# Tuning an antibody Fv against aq_532

The target was the uncharacterized protein aq_532 from Aquifex aeolicus: SDYLLRAESLFSQLKDANAKEETPYLYGKVKGYYEAIKLYAVEYKEDRIKTLFTLMSKNTKKAVRGAYTEREPLTELITFEPRVYFEEYCDGIMDECFYEKHYEKEKFIELVDYFSLKRRVEFLRNHEGKYCAPFDFGMAEALFNAVSLELMQEKPDEKVLIALREKLEPILVMAEEKLRYAMKKELPCYRNRLSEHIGYWKP

The starting Fv, numbered sequentially along each of VH and VL, was: VH: QVTLKESGPTLVKPTQTLTLTCTFSGFSLSTFGMGVAWIRQPPGKALEWLAHIYWDDEEDYYPALENRLTITKDTSKNQVVLTMTNMDPVDTATYYCARIEGYYDSSGPFDYWGQGTLVTVSS VL: EIVLTQSPDFQSVTPKEKVTITCRASQSIGTYIHWYQQKPDQYPKLLIKYASESISGVPSRFSGSGSGTDFTLTINSLEAEDAATYYCQQSYSWPYTFGQGTKVEIK

Co-folded model of the target and the binder:
Amino acid sequence: SDYLLRAESLFSQLKDANAKEETPYLYGKVKGYYEAIKLYAVEYKEDRIKTLFTLMSKNTKKAVRGAYTEREPLTELITFEPRVYFEEYCDGIMDECFYEKHYEKEKFIELVDYFSLKRRVEFLRNHEGKYCAPFDFGMAEALFNAVSLELMQEKPDEKVLIALREKLEPILVMAEEKLRYAMKKELPCYRNRLSEHIGYWKP
Amino acid sequence: QVTLKESGPTLVKPTQTLTLTCTFSGFSLSTFGMGVAWIRQPPGKALEWLAHIYWDDEEDYYPALENRLTITKDTSKNQVVLTMTNMDPVDTATYYCARIEGYYDSSGPFDYWGQGTLVTVSS
Amino acid sequence: EIVLTQSPDFQSVTPKEKVTITCRASQSIGTYIHWYQQKPDQYPKLLIKYASESISGVPSRFSGSGSGTDFTLTINSLEAEDAATYYCQQSYSWPYTFGQGTKVEIK
């Protein structure tokens, strides 16, 4: 379909605004959504592509506006919250009942190690990942959002989940390494973490 | 099935504030990607986009008019309200509300329009 | 702000003949152009989205083409009911803008 052509228009807007330099977190997020769309295009999942493209377009608009106003907000984090249920097992001989905790879609959660991914992305988000590893963090966050959206489907696609995880892992590792280095060396991106909360602005 | 209708005063005096309401059915602004825009057309002239608001509360305004415009929504009533302050005779136009179908792309076209309401600004 | 310039401003055309309307953008806008038909005293109706994508319920005689800065709306065989003013509109960047319109009459 025409998704690649439309994406080229969005990247032209980003280039015109110098978003790669001015809003690297949002630029990375747009790139991450684009990578997810390409994976879905191979599998021809039009509904998934439409949702991801809307998010891509919205983040492009925020990146362009942010480059102009010199502000770069954190944008959406989409998390899958599986229902929890308990399976009761009672042993009449021991006169005792045991409960085993289960999650909906447990097979798919385990396939991508979802809770670990969630903790790692949230850690970056809460500890200056936007400043210390903006491009990699943005890209990882978008790919994580794609994983969450797939898990939310009635019947998640295992091939897509594996492909998303495979693309996400090295990017997430790079973001984590950059943040760890910044923390160890007390780089300005980490040491100046209050700038975002005070309303960073330029004269 | 999808319908939009504009309501509000048809005659406004200079300096007064115009409030227009768009009431729609067949879709909801709680639906991912949906938006509603206001567009006006002075008599005999081209169409002019004024403002829009999306399902996620993001709103944008025509820059030259942004200090005069406010767009708000009430999702439970399927309504979008445009307020325009300090009306002037040059603001005489037919005002339309229209749906933005942004599920595929938030920069989508205006796919359904209301019938429009003529607002005349005259002393 | 992106200026859209339509050509011609006015056409008087014999029924069943081909009508061509052009829209030129002041900068590249990819395929983010949409076409509308507005009959006298009526609200606009969407004809073509994203330069060339068809709209359900719009007669197949309407087609669009182009990318970048030059776009064309074509009516292959003009019908009497097609007498209207046609507008192009860009949604590439804010603020969204419309062309000045092209009026088509039946000769």

All structures and mutation effects described here were inferred from computational predictions, not measured.

## CDR-H3, the framework and the light-chain loops

Put simply, VH Y103→W left predicted binding as poor as that of the starting design, which remained the reference, the best design so far. Neither aromatic side chain at this CDR-H3 position gave a reliable placement on the target.

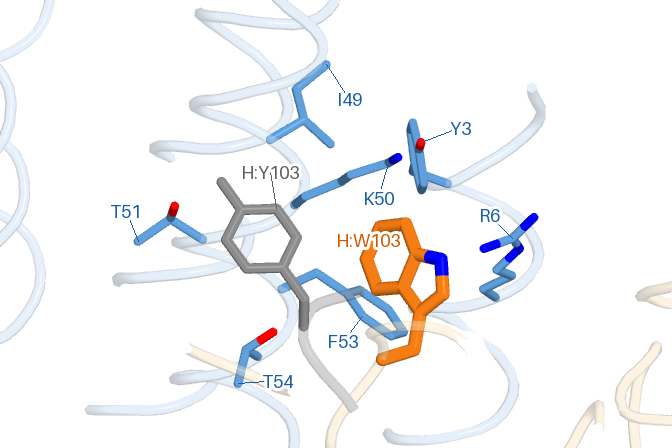
VH Y103→W near target K50, F53 and T54, with the old side chain gray, the new one orange and target residues blue. Throughout, dashed lines are the polar contacts of just the one model drawn; the description keeps to bonds found in a majority of the models.

Under the VH E66→K + VL T31→D variant, the modelled interaction was no better. Reversing a framework charge and adding an acid to CDR-L1 still produced no dependable complex, and neither mutation was kept.

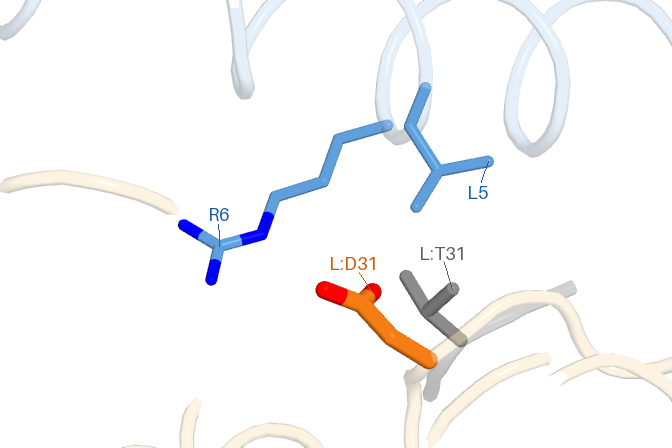
VL T31→D with target L5 and R6.

In terms of predicted binding, VL S93→D was neither a gain nor a loss. With aspartate in CDR-L3, the Fv's position remained uncertain, so the reference stood.

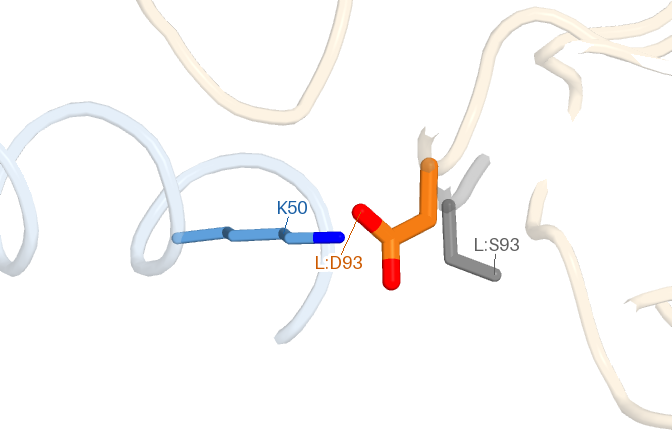
VL S93→D near target K50, with the old binder overlaid on the new pose.

For binding to the target, VL Q27→R was predicted to be highly beneficial. The Fv now adopted a defined pose, in which the CDR-L1 arginine formed a salt bridge with target D16. Its long, positive side chain plausibly helped settle the orientation. This variant became the reference.

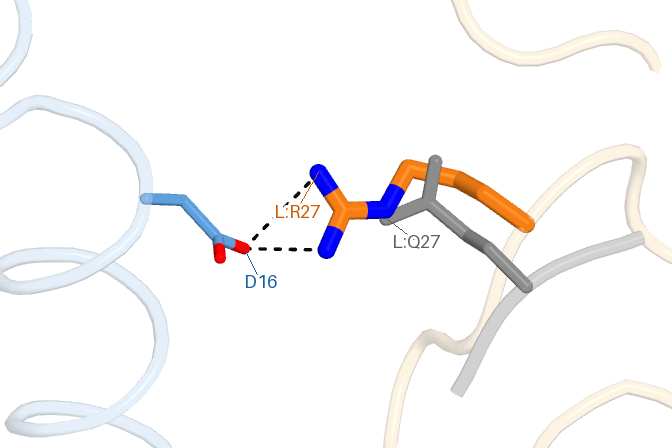
VL Q27→R with target D16.

## CDR-H2 and the loops around it

On a quick pass, VH E58→D + VH S107→Q + VL R27→Q seemed to hurt predicted binding, though with some doubt. The shorter acid at VH 58 moved its salt bridge from target K58 to K61, which VH H52 and D60 also engaged. VH Q107 gained a hydrogen bond to target Q13, but VL Q27 only grazed target D16. VH Y54, W55 and Y104 lost contacts with target K61, T54 and D2, respectively. These losses may have outweighed the gains, and the reference stayed.

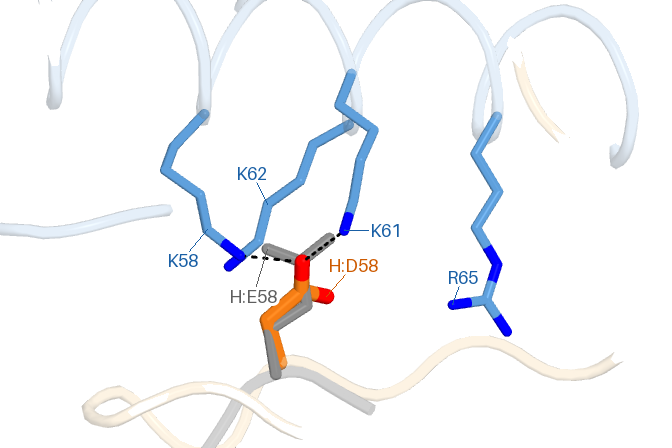
VH E58→D among target K58, K61, K62 and R65.

Following VH D56→W + VL Y92→T + VL W94→Y, the Fv was expected to bind far less tightly, and it no longer had a credible pose. In the reference, VH D56 bridged target K58 and K62, VL Y92 lay against target Q13, and VL W94 rested on target R65 and Y68. Removing a complementary charge while shrinking two packing residues could explain the collapse, but no single mutation could be blamed. All were dropped.

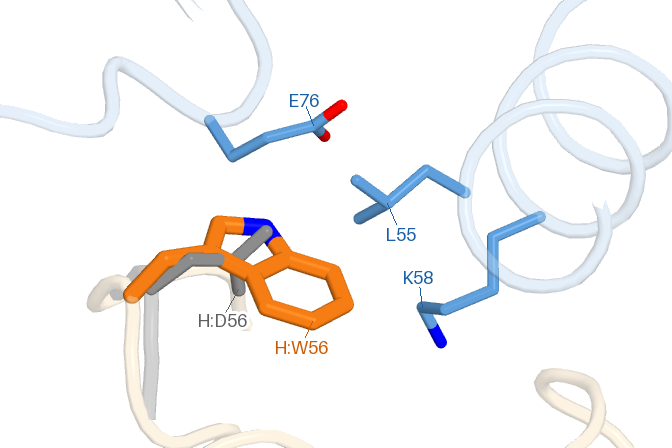
VH D56→W near target L55, K58 and E76, with the old binder overlaid on the new pose.

Put simply, VH S107→T + VL R27→Q made the modelled Fv stick far less tightly, with no settled placement, and was discarded. VH S107 had only brushed target S57 and K61, whereas VL R27 had paired with target D16. Losing that salt bridge may have mattered, as may fitting a branched threonine beside the helix.

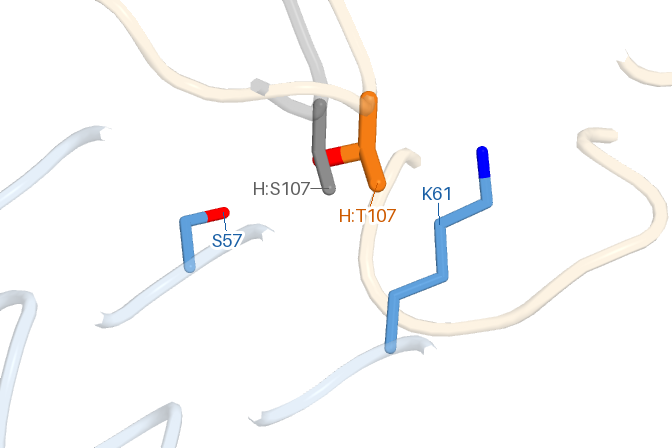
VH S107→T with target S57 and K61.

Under the VH E58→D + VH Y112→S + VL R27→Q + VL S93→L variant, interaction with the target was predicted to be favoured. VH D58 preserved the glutamate's salt bridge to target K58 and its packing against K58 and K62. VH 112 made no lasting contact in either form, while leucine gave VL 93 a faint new touch on target V64. The VL 27 salt bridge disappeared, as did the packing of VH W55 against target T54.

These contacts did not explain the gain, but arginine at VL 27 was evidently dispensable in this combination. All four mutations passed into the new reference.

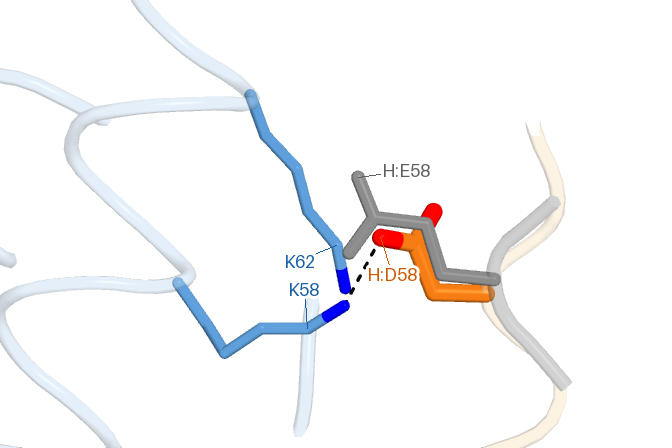
VH E58→D with target K58 and K62.

In terms of computed binding, VH H52→D + VH S107→Q was an improvement over the reference. Where histidine had made no stable contact, VH D52 formed a salt bridge with target K61, adding another acid opposite this basic stretch. VH Q107 reached farther than serine, hydrogen bonding to target Q13 and the S57 backbone and lying against K61.

Elsewhere, VH D58 and E66 gained salt bridges to target R65 and R71, and VH W55 regained target T54, although VH S106 lost a hydrogen bond to target S57. Both mutations looked chemically well matched, but neither was tested alone. The pair was carried forward.

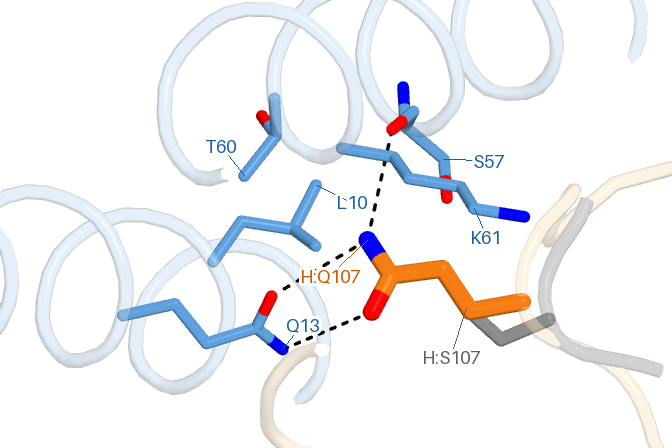
VH S107→Q among target L10, Q13, S57, T60 and K61.

## CDR-L3 and the tip of CDR-H3

For binding to the target, VL L93→Y was predicted to be neutral. Leucine had nestled against target Q13 and V64; the larger tyrosine kept V64 and exchanged Q13 for D16 and A17. VH S106 gained hydrogen bonds, but VH D105 lost its links to target R6 and S57. Contacts appeared to have been traded evenly, and leucine stayed.

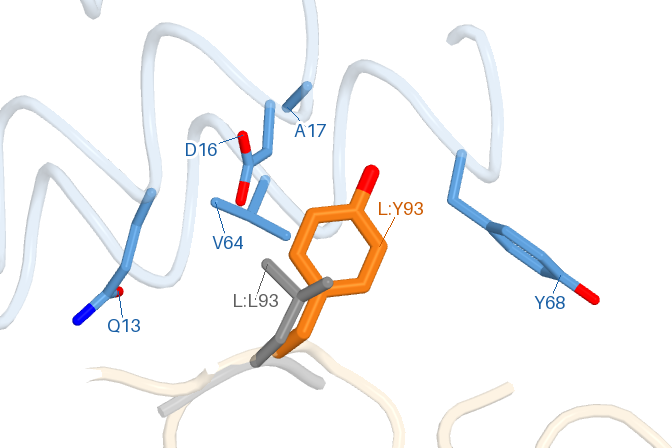
VL L93→Y among target Q13, D16, A17 and V64.

At a glance, VH S106→T + VL S28→R + VL L93→Y seemed binding-neutral in the model. VH T106 hydrogen bonded to target S57 and the K58 backbone, giving up serine's bond to the T54 backbone. VL 28, previously unengaged, formed a salt bridge with target D16, and VL Y93 packed as in the preceding variant. VH Y54, W55 and D105 each lost a contact, perhaps cancelling those additions. The reference was unchanged.

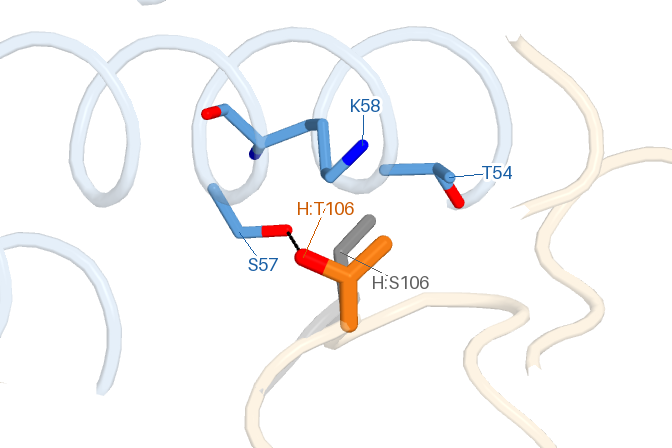
VH S106→T with target T54, S57 and K58.

Following VH Y104→V + VH Q107→Y, the Fv was expected to bind about as tightly as the reference. Valine gave up target D2, R6 and F53, but kept K50 and backbone bonding to T54, and picked up Y3. VH Y107 retained a hydrogen bond to target Q13 and spread its ring over L10, S57 and K61. That broader packing may have offset the salt bridges lost between VH D52 and D60 and target K61. Neither mutation was adopted.

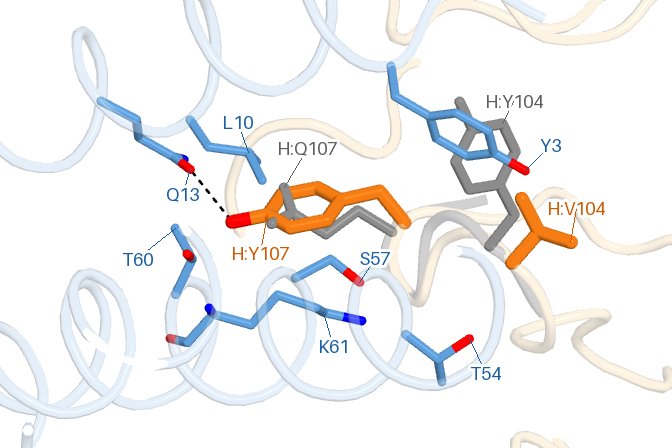
VH Y104→V + VH Q107→Y with target Y3, L10, Q13, T54, S57 and K61.

Put simply, VL T31→N + VL L93→Y + VL W94→L made predicted binding far weaker, leaving no trustworthy pose, and was set aside. VL T31 had made no persistent contact, and VL L93→Y had been tolerated alone. Suspicion therefore fell on replacing VL W94, whose broad ring had covered target R65, Y68 and T69, although this variant did not isolate it.

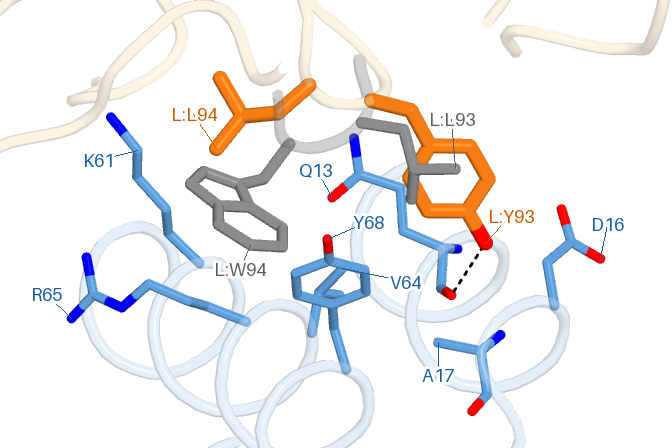
VL L93→Y + VL W94→L with target Q13, D16, V64, R65 and Y68.

Under the VH S106→A + VL L93→Y variant, the computed interaction was essentially unaffected, and the reference held. Alanine lost serine's bond to the target T54 backbone but kept its own backbone bond to S57 and its packing against S57 and K58, suggesting that the hydroxyl was optional. VL Y93 again met target D16, A17 and V64. New contacts from VH P63, G102 and Y104 may have balanced lost salt bridges from VH D60 and E66.

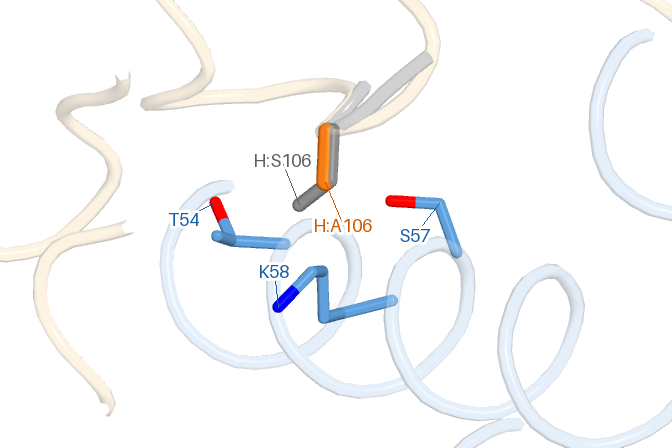
VH S106→A with target T54, S57 and K58.

## The whole interface

The best design carried VH H52→D + VH E58→D + VH S107→Q + VH Y112→S + VL S93→L. It had a confidently modelled interface and was predicted to bind far better than the start.

Its sequence was: VH: QVTLKESGPTLVKPTQTLTLTCTFSGFSLSTFGMGVAWIRQPPGKALEWLADIYWDDDEDYYPALENRLTITKDTSKNQVVLTMTNMDPVDTATYYCARIEGYYDSQGPFDSWGQGTLVTVSS VL: EIVLTQSPDFQSVTPKEKVTITCRASQSIGTYIHWYQQKPDQYPKLLIKYASESISGVPSRFSGSGSGTDFTLTINSLEAEDAATYYCQQSYLWPYTFGQGTKVEIK

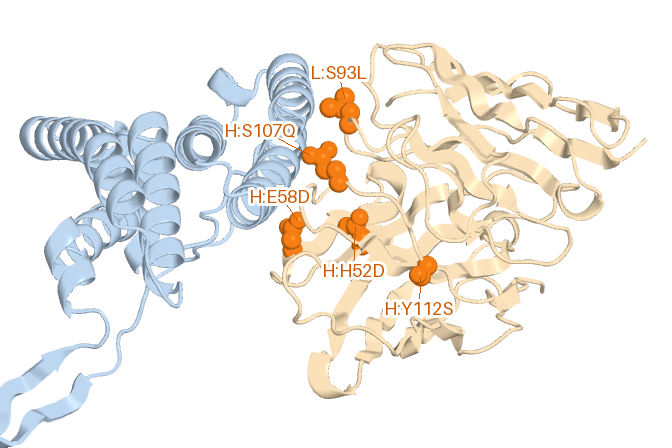
The final complex, with the target pale blue, the Fv pale orange and side chains that differ from the start as orange spheres.

The predictions favoured an acidic CDR-H2, with aspartates at VH 52, 56, 58 and 60 facing target K58, K61, K62 and R65, supported by aromatic VH Y54 and W55. In CDR-H3, they favoured a small residue at VH 106 beside target S57 and K58, and a side chain at VH 107 long enough to hydrogen bond to target Q13. In CDR-L3, they favoured VL Y92 against target Q13, leucine or tyrosine at VL 93 against target V64, and VL W94 over target R65 and Y68.

At VL 27, arginine facing target D16 first established the pose, but a hydrogen-bonding glutamine sufficed in the final design. The models argued against combinations that removed the VH D56 charge or shrank VL Y92 or W94, and against VH T107 together with VL Q27. Extra contacts brought no predicted advantage in several variants that lost others elsewhere.